Side-chain requirements of a minibinder against a Bacteroidota Fe-S oxidoreductase

A tryptophan on an exposed strand is the landmark of this site on the target, an Fe-S oxidoreductase from Bacteroidota. The starting design, a 72-residue minibinder, gathers its N-terminal loop and the beginning of its first helix around this residue, while its first and third helices lie against a neighbouring target helix. Every structure and outcome described here is a computed prediction, and none is a measurement.

Target sequence: MRCPIFPTFAPKFRTMTDSEKKYHQFRKQVDQLTDKLSTTHQKHLACKKGCDLCCMDYQVFPIEFEAIKQALKDQPVEMQESVDGSCIFLKDHACQIYEHRPVICRTHGLPLLFMNDDQWELSACELNFTEFDDDDFTPENTFPQDKFNSQLFMLNKEFLKEHELPYGEFDLIPIHKLKG

Starting binder sequence: QNKGESITIKNQDKLEDYERELVKEFVEEYKEFLGKPDLEIDEEQLKILMEEVRKYGQYFFKILYIILKKLN

The two are predicted to dock like this:
């Protein structure tokens, strides 16, 4: 039945490397915080008209790109054309890979605290926070974008080394490259 | 697009302690990857490092990593 000389690897890709395991754990930590922040800001989080406005063809780290590629092997989905920067996974106002979204797609709609130029800035969807004042937001009730981006950057460095990939440490891949 | 909307925090001074702690955290994470486990940053050096990062107005974590990589 099975050849005793050689193990078979081809049909089973569910074994993750160390960097991939750490990425999935990291993604769970992102989800835990976004769930908490969604609860904290529940009165302001209104999924109104245009909830898919932030579903764009973002660039992601290779570790995120490869995780989506692996998920697509397990559960193929129909991919759309990227027209005017739209995401290939947006269909009927819904993300077709919702559970496998990269980090940037997991934080949309939440108040994001980040350093830009020499100033701390707050990004929040006006559809969700129509009556907010920046005095209402602290590091404790916002998503700390720089912290998670730094952690993701370091995970990607480990991933590139572990898989001997030829990407530079700051290289990003547009999501549409998953289509072809 | 809704992403075009961000505001500058009016009270930047209230974030100074947060910023210091974040930079210290990044230095600790980065020194291992840079092969510089003995790298220590005192408060004066931290202030200078923050001024350098802000000077370039780029992604905070990327610029900090690049600056630390060039230190001797």

The tryptophan is target W120. Mutations always refer to the binder, and each mutant is made from, and compared with, the best design so far.

Modelling suggests that, upon K3N and I7S, the binder loses affinity for the target. Both positions lie in the N-terminal loop. K3 only grazes target S123, whereas N3 hydrogen-bonds to target H108. S7 keeps the backbone hydrogen bond to target L122 but gives up the packing of isoleucine against target L122, F132 and D134, a loss that plausibly outweighs the new bond.

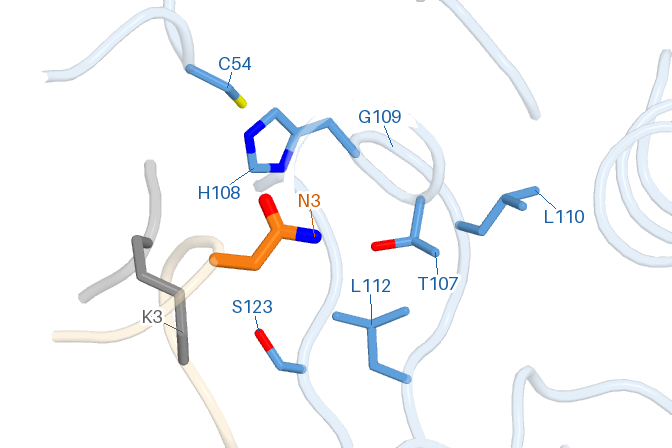
K3N near target H108, L112 and S123, with the old side chain in gray, the new one in orange and target residues in blue. The close-ups each come from a single predicted structure, whose polar contacts are dashed; only those that persist from model to model count as bonds in the text.

Carrying K3N and T8P, the binder is predicted to bind better than the starting design. N3 again hydrogen-bonds to target H108 and here rests against target L112. P8 touches target Q119 as threonine does, but its ring may restrain the loop in a useful shape. Neither mutation can be credited alone, and both are carried forward.

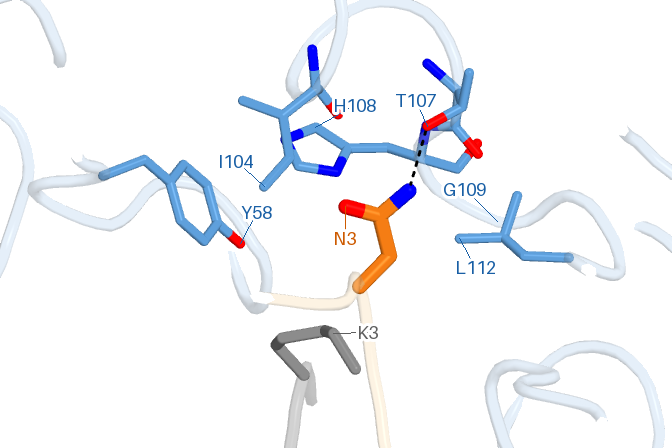
K3N near target T107, H108 and L112, with the old binder laid onto the new pose.

Under E19Q and F26L, the interface is expected to become neither stronger nor weaker. In the first helix, Q19 stays against target W120 but loses the glutamate's hydrogen bond. The smaller L26 retains target S150 while releasing D146 and K147. A new hydrogen bond from binder E29 to target Q151 may partly compensate. The mutations are not kept.

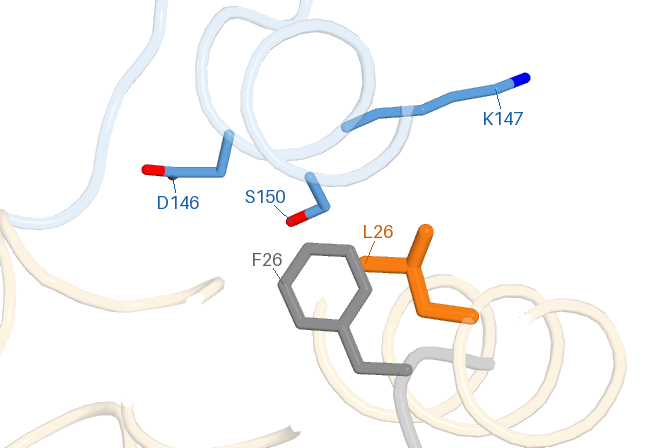
F26L beside target D146, K147 and S150.

With F33R, the modelled binder may well bind the target far less avidly. F33, late in the first helix, lies across target M154, K157 and E158. Arginine keeps the M154 contact and forms a salt bridge with E158, but leaves K157. An exposed charge pair, competing with water, appears to be a poor substitute for an aromatic ring covering this helix.

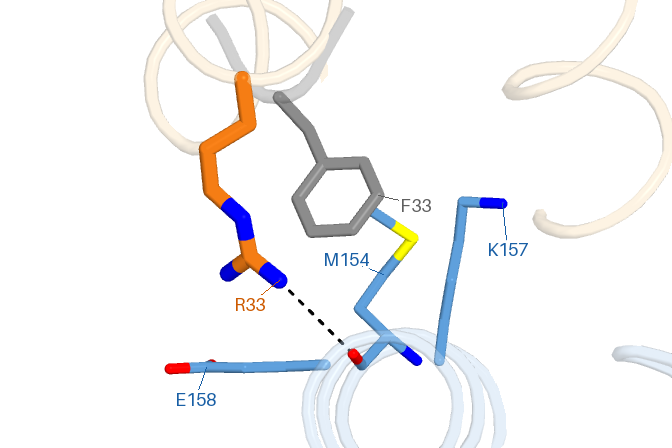
F33R beside target M154, K157 and E158.

Against the target, the K62I form is predicted to perform better than the best design so far. K62, in the third helix, touches target F170, whereas isoleucine reaches both F170 and F153. Binder Y65 also gains contact with target M154. A branched, uncharged side chain probably suits this aromatic patch better than lysine does. K62I joins K3N and T8P in the best design so far.

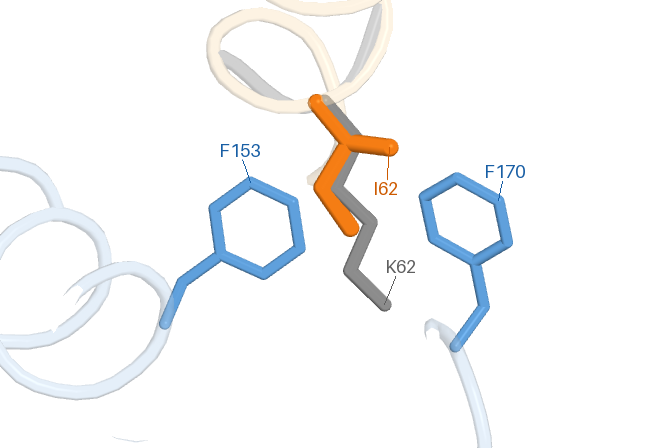
K62I beside target F153 and F170.

Modelling suggests that, upon I7S and Y30M, the binder loses a great deal of affinity. S7 still pairs with the backbone of target L122 but no longer reaches target F132. In the first helix, M30 preserves contact with target M154 but lacks the hydroxyl that bonds to target S150. Either loss could contribute.

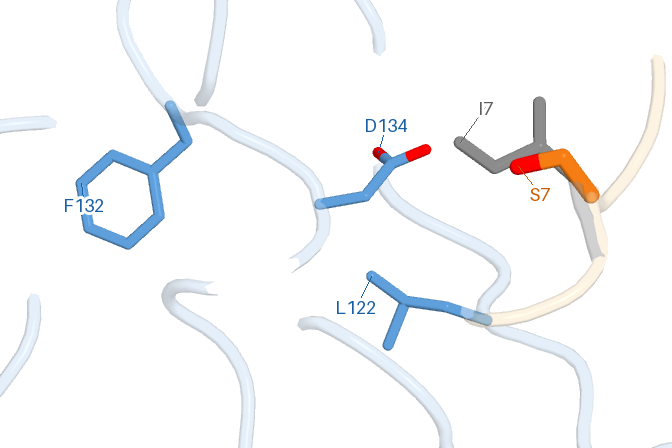
I7S beside target L122, F132 and D134.

Carrying Y59D, the binder is predicted to bind far worse than the best design so far. Neither residue makes a lasting target contact from this loop before the third helix, so direct contacts do not explain the result. The adjacent binder Q58, however, loses its backbone hydrogen bond to target M115, which suggests that tyrosine helps maintain the loop's shape.

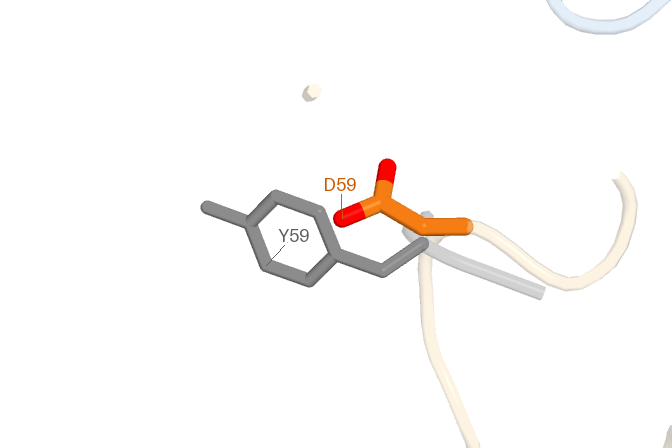
Y59D, with no target residue close enough to be drawn.

Under Y18L, the interface is expected to become much weaker. Y18, in the first helix, sits against a nonpolar patch formed by target L113, W120 and P139. The mutant cannot be placed reliably on the target, so its contacts are unknown. Hydrophobic character alone seems insufficient here, and the reach or flat shape of tyrosine may be needed.

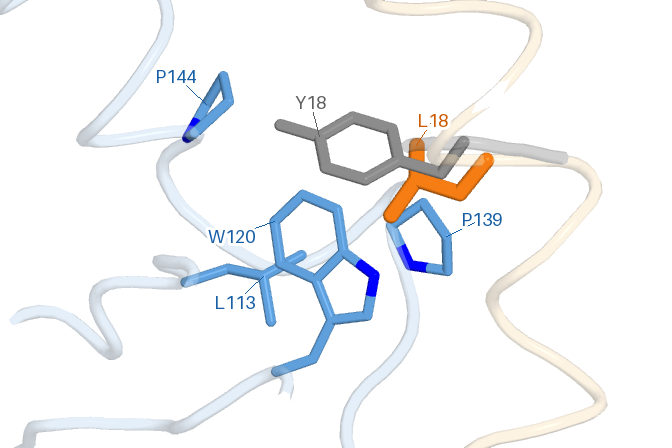
Y18L with target L113, W120, P139 and P144.

With I7S and V53F, the modelled binder may well bind much less tightly. S7 again gives up target F132. In the second helix, V53 has no persistent target contact, while phenylalanine reaches target M115, W120 and D146. Meanwhile binder Y30 loses target S150 and M154, so the added bulk may shift the helices, although its effect cannot be separated from that of I7S.

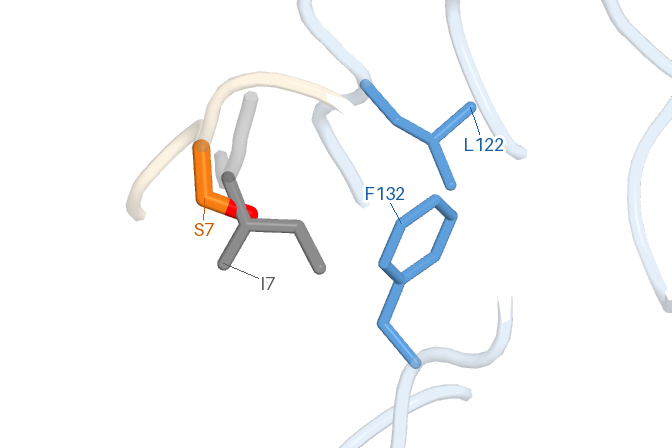
I7S beside target L122 and F132.

The form with I7S and E16K is predicted to perform far worse than the best design so far. Position 16, in the first helix, forms no stable contact with the target with either charge. The missing contact between position 7 and target F132 is the more direct explanation, though an indirect cost of the charge reversal remains possible.

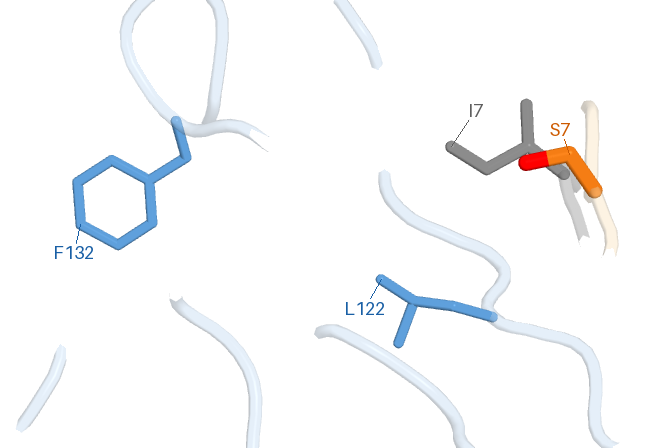
I7S with target L122 and F132 alongside.

Modelling suggests that, upon Y18L and Q58M, affinity falls sharply. Before mutation, Y18 covers target L113, W120 and P139, and Q58 pairs with the backbone of target M115. Afterwards, no dependable bound arrangement emerges. Y18L alone has the same effect, so the mutant shows only that methionine at position 58 does not rescue it.

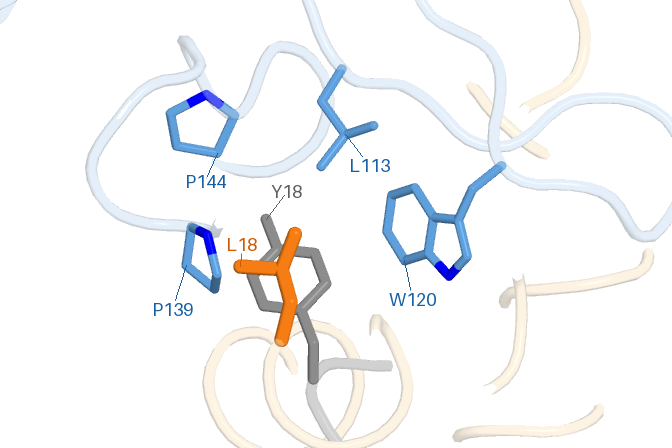
Y18L shown with target L113, W120, P139 and P144.

Carrying I7N and L22Q, the binder is computed to bind far worse than the best design so far. Asparagine, like serine, retains the backbone bond to target L122 and loses target F132. L22, in the first helix, leans on target K147, which glutamine scarcely reaches. Both mutations replace a hydrocarbon side chain with a polar amide, and the lost packing is a likely cost.

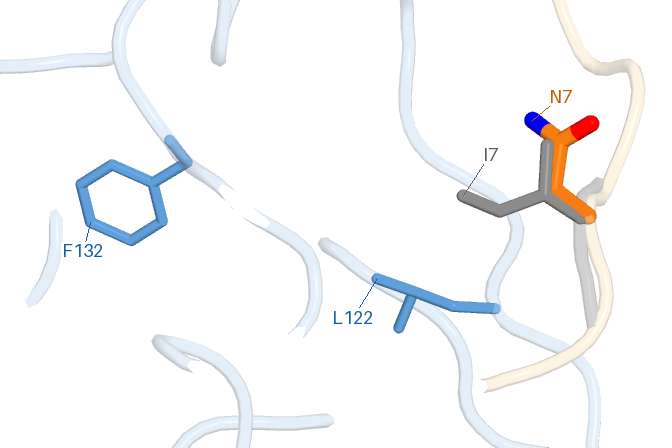
I7N beside target L122 and F132.

Under S6N and F60Y, the interface is expected to weaken greatly. In the N-terminal loop, S6 hydrogen-bonds to target E121 and touches F114 and S123, of which asparagine keeps only F114. In the third helix, F60 contacts target M115 and D146, and tyrosine keeps only M115. Both sites may have little room for a larger side chain, although their contributions are unresolved.

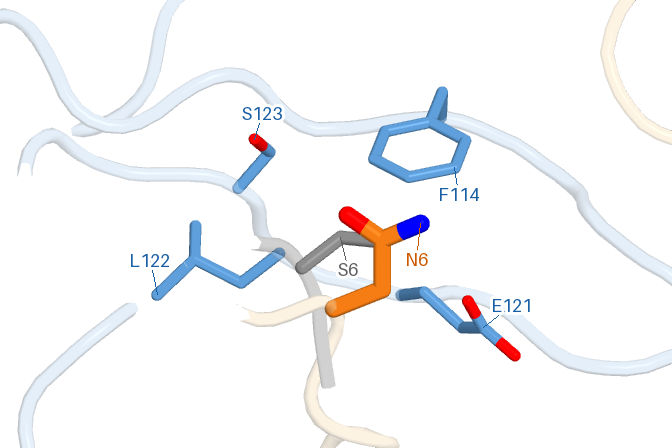
S6N beside target F114, E121, L122 and S123.

With I7S alone, the modelled binder may well bind far less avidly. The backbone bond to target L122 survives, but contact with target F132 disappears, and binder K10 no longer rests on target D134. This mutant isolates the cost of I7S, which could account for much of the decline in the earlier pairs containing it. Backbone pairing apparently needs the support of a nonpolar side chain here.

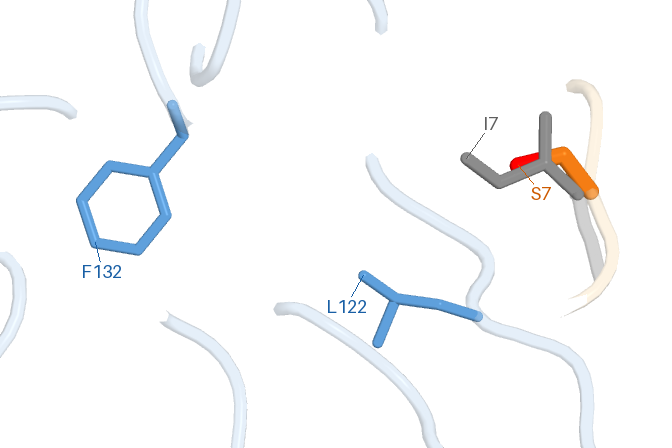
I7S next to target L122 and F132.

The form with P8R and F33H is predicted to perform far worse than the best design so far. R8 still touches target Q119 but lacks proline's constraint on the backbone. H33 retains target M154 while losing K157 and K161. This agrees with F33R in suggesting that position 33 prefers a nonpolar ring, which can lie along the hydrocarbon stems of lysines, though P8R may share the cost.

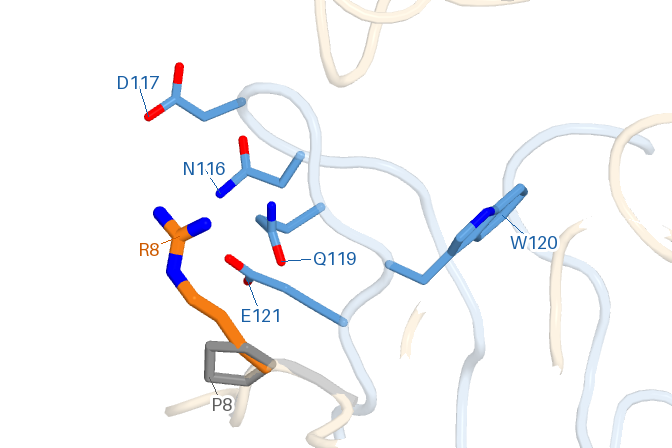
P8R near target Q119, W120 and E121.

Modelling suggests that, upon F33Q and R54M, the binder loses much of its affinity. Q33, like histidine, keeps only target M154. R54, in the second helix, engages target D118 through a salt bridge and hydrogen bonds. Methionine preserves the bond between the backbones and adds contact with target Q119 and W120, but cannot make arginine's polar side-chain interactions. The extra packing seems unable to offset the combined losses.

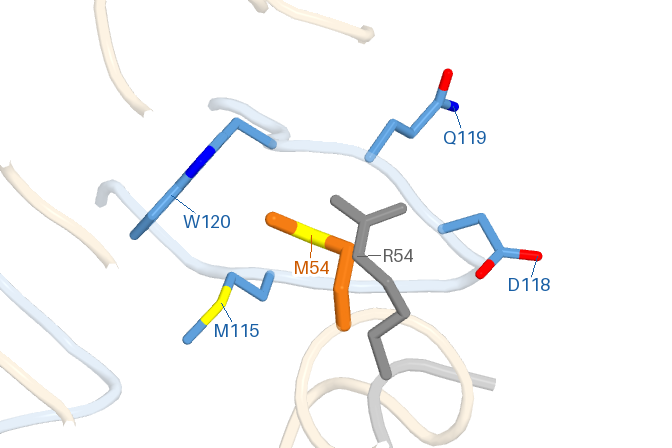
R54M beside target M115, D118, Q119 and W120.

Carrying S6K and Y30F, the binder is predicted to bind far worse than the best design so far. K6 forms a salt bridge with target E121 but leaves F114 and S123, and F30 stays on target M154 without the hydrogen bond to S150. Backbone bonds from binder I9 to target W120 and from binder Q58 to target M115 also disappear, suggesting a wider disturbance along the target's strands.

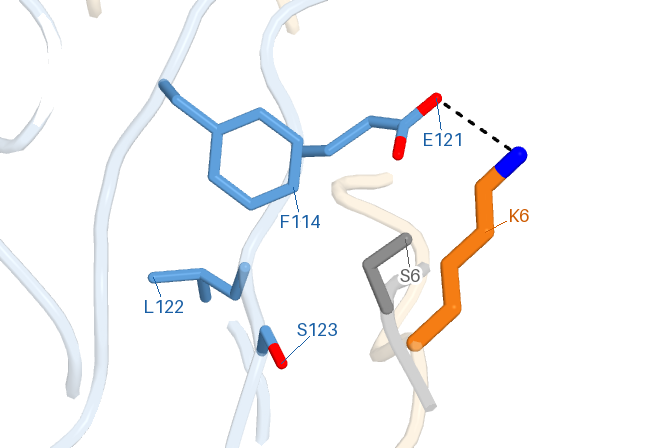
S6K beside target F114, E121, L122 and S123.

Under L15I and R54D, the interface is expected to become much weaker. In the first helix, I15 meets target L113, W120 and P139 just as leucine does. D54, by contrast, hardly reaches target M115 and D118, and it replaces the positive partner of D118 with a like charge. R54D is therefore the likelier cause, although it is not tested alone.

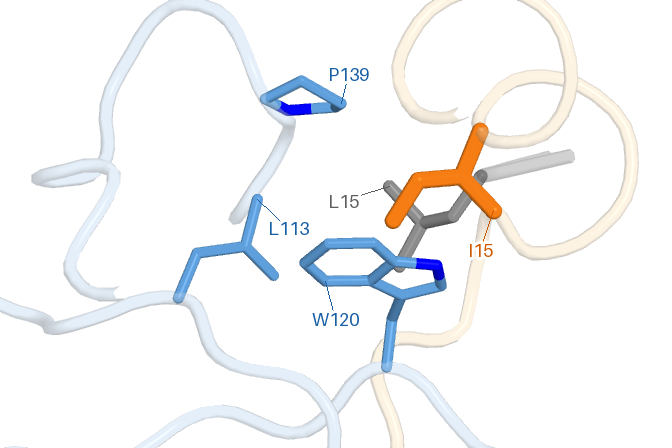
L15I beside target L113, W120 and P139.

The best design overall carries K3N, T8P and K62I. It is predicted to bind far better than the starting design, and its interface is modelled with confidence. The bond from N3 to target H108 is not among its persistent contacts, so the role of that mutation remains uncertain.

Final binder sequence: QNNGESIPIKNQDKLEDYERELVKEFVEEYKEFLGKPDLEIDEEQLKILMEEVRKYGQYFFIILYIILKKLN

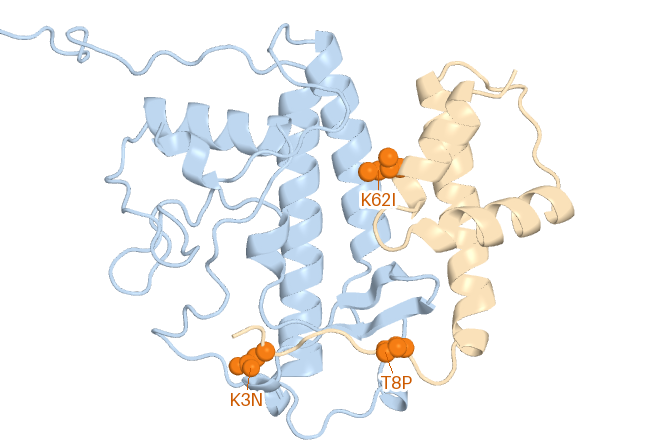
The final complex, with the target in pale blue, the binder in pale orange and the side chains changed by K3N, T8P and K62I as orange spheres.

The predictions favor a binder that pairs its N-terminal loop with the backbone of target W120 and L122 and supports this pairing with well-fitted side chains. These are a small hydrogen-bonding residue at position 6 for target E121, isoleucine at 7 for target F132, and tyrosine at 18 over target L113, W120 and P139. Proline at 8 is favored in company with asparagine at 3. On the helical side of the site, the predictions favor phenylalanine at 33 against target M154 and K157, and a branched hydrophobic residue at 62 against target F153 and F170. Arginine at 54, facing target D118, and tyrosine at 30, facing target S150, also appear worth keeping, though the evidence comes only from paired mutations.

The same predictions disfavor polar replacements at binder positions 7 and 33, leucine at 18, and aspartate at 59, even though that position has no lasting target contact. Positions 19 and 26 tolerate the conservative pair of changes tried. A new salt bridge or additional packing is best treated with caution when it comes at the expense of the nonpolar contacts and backbone bonds already in place.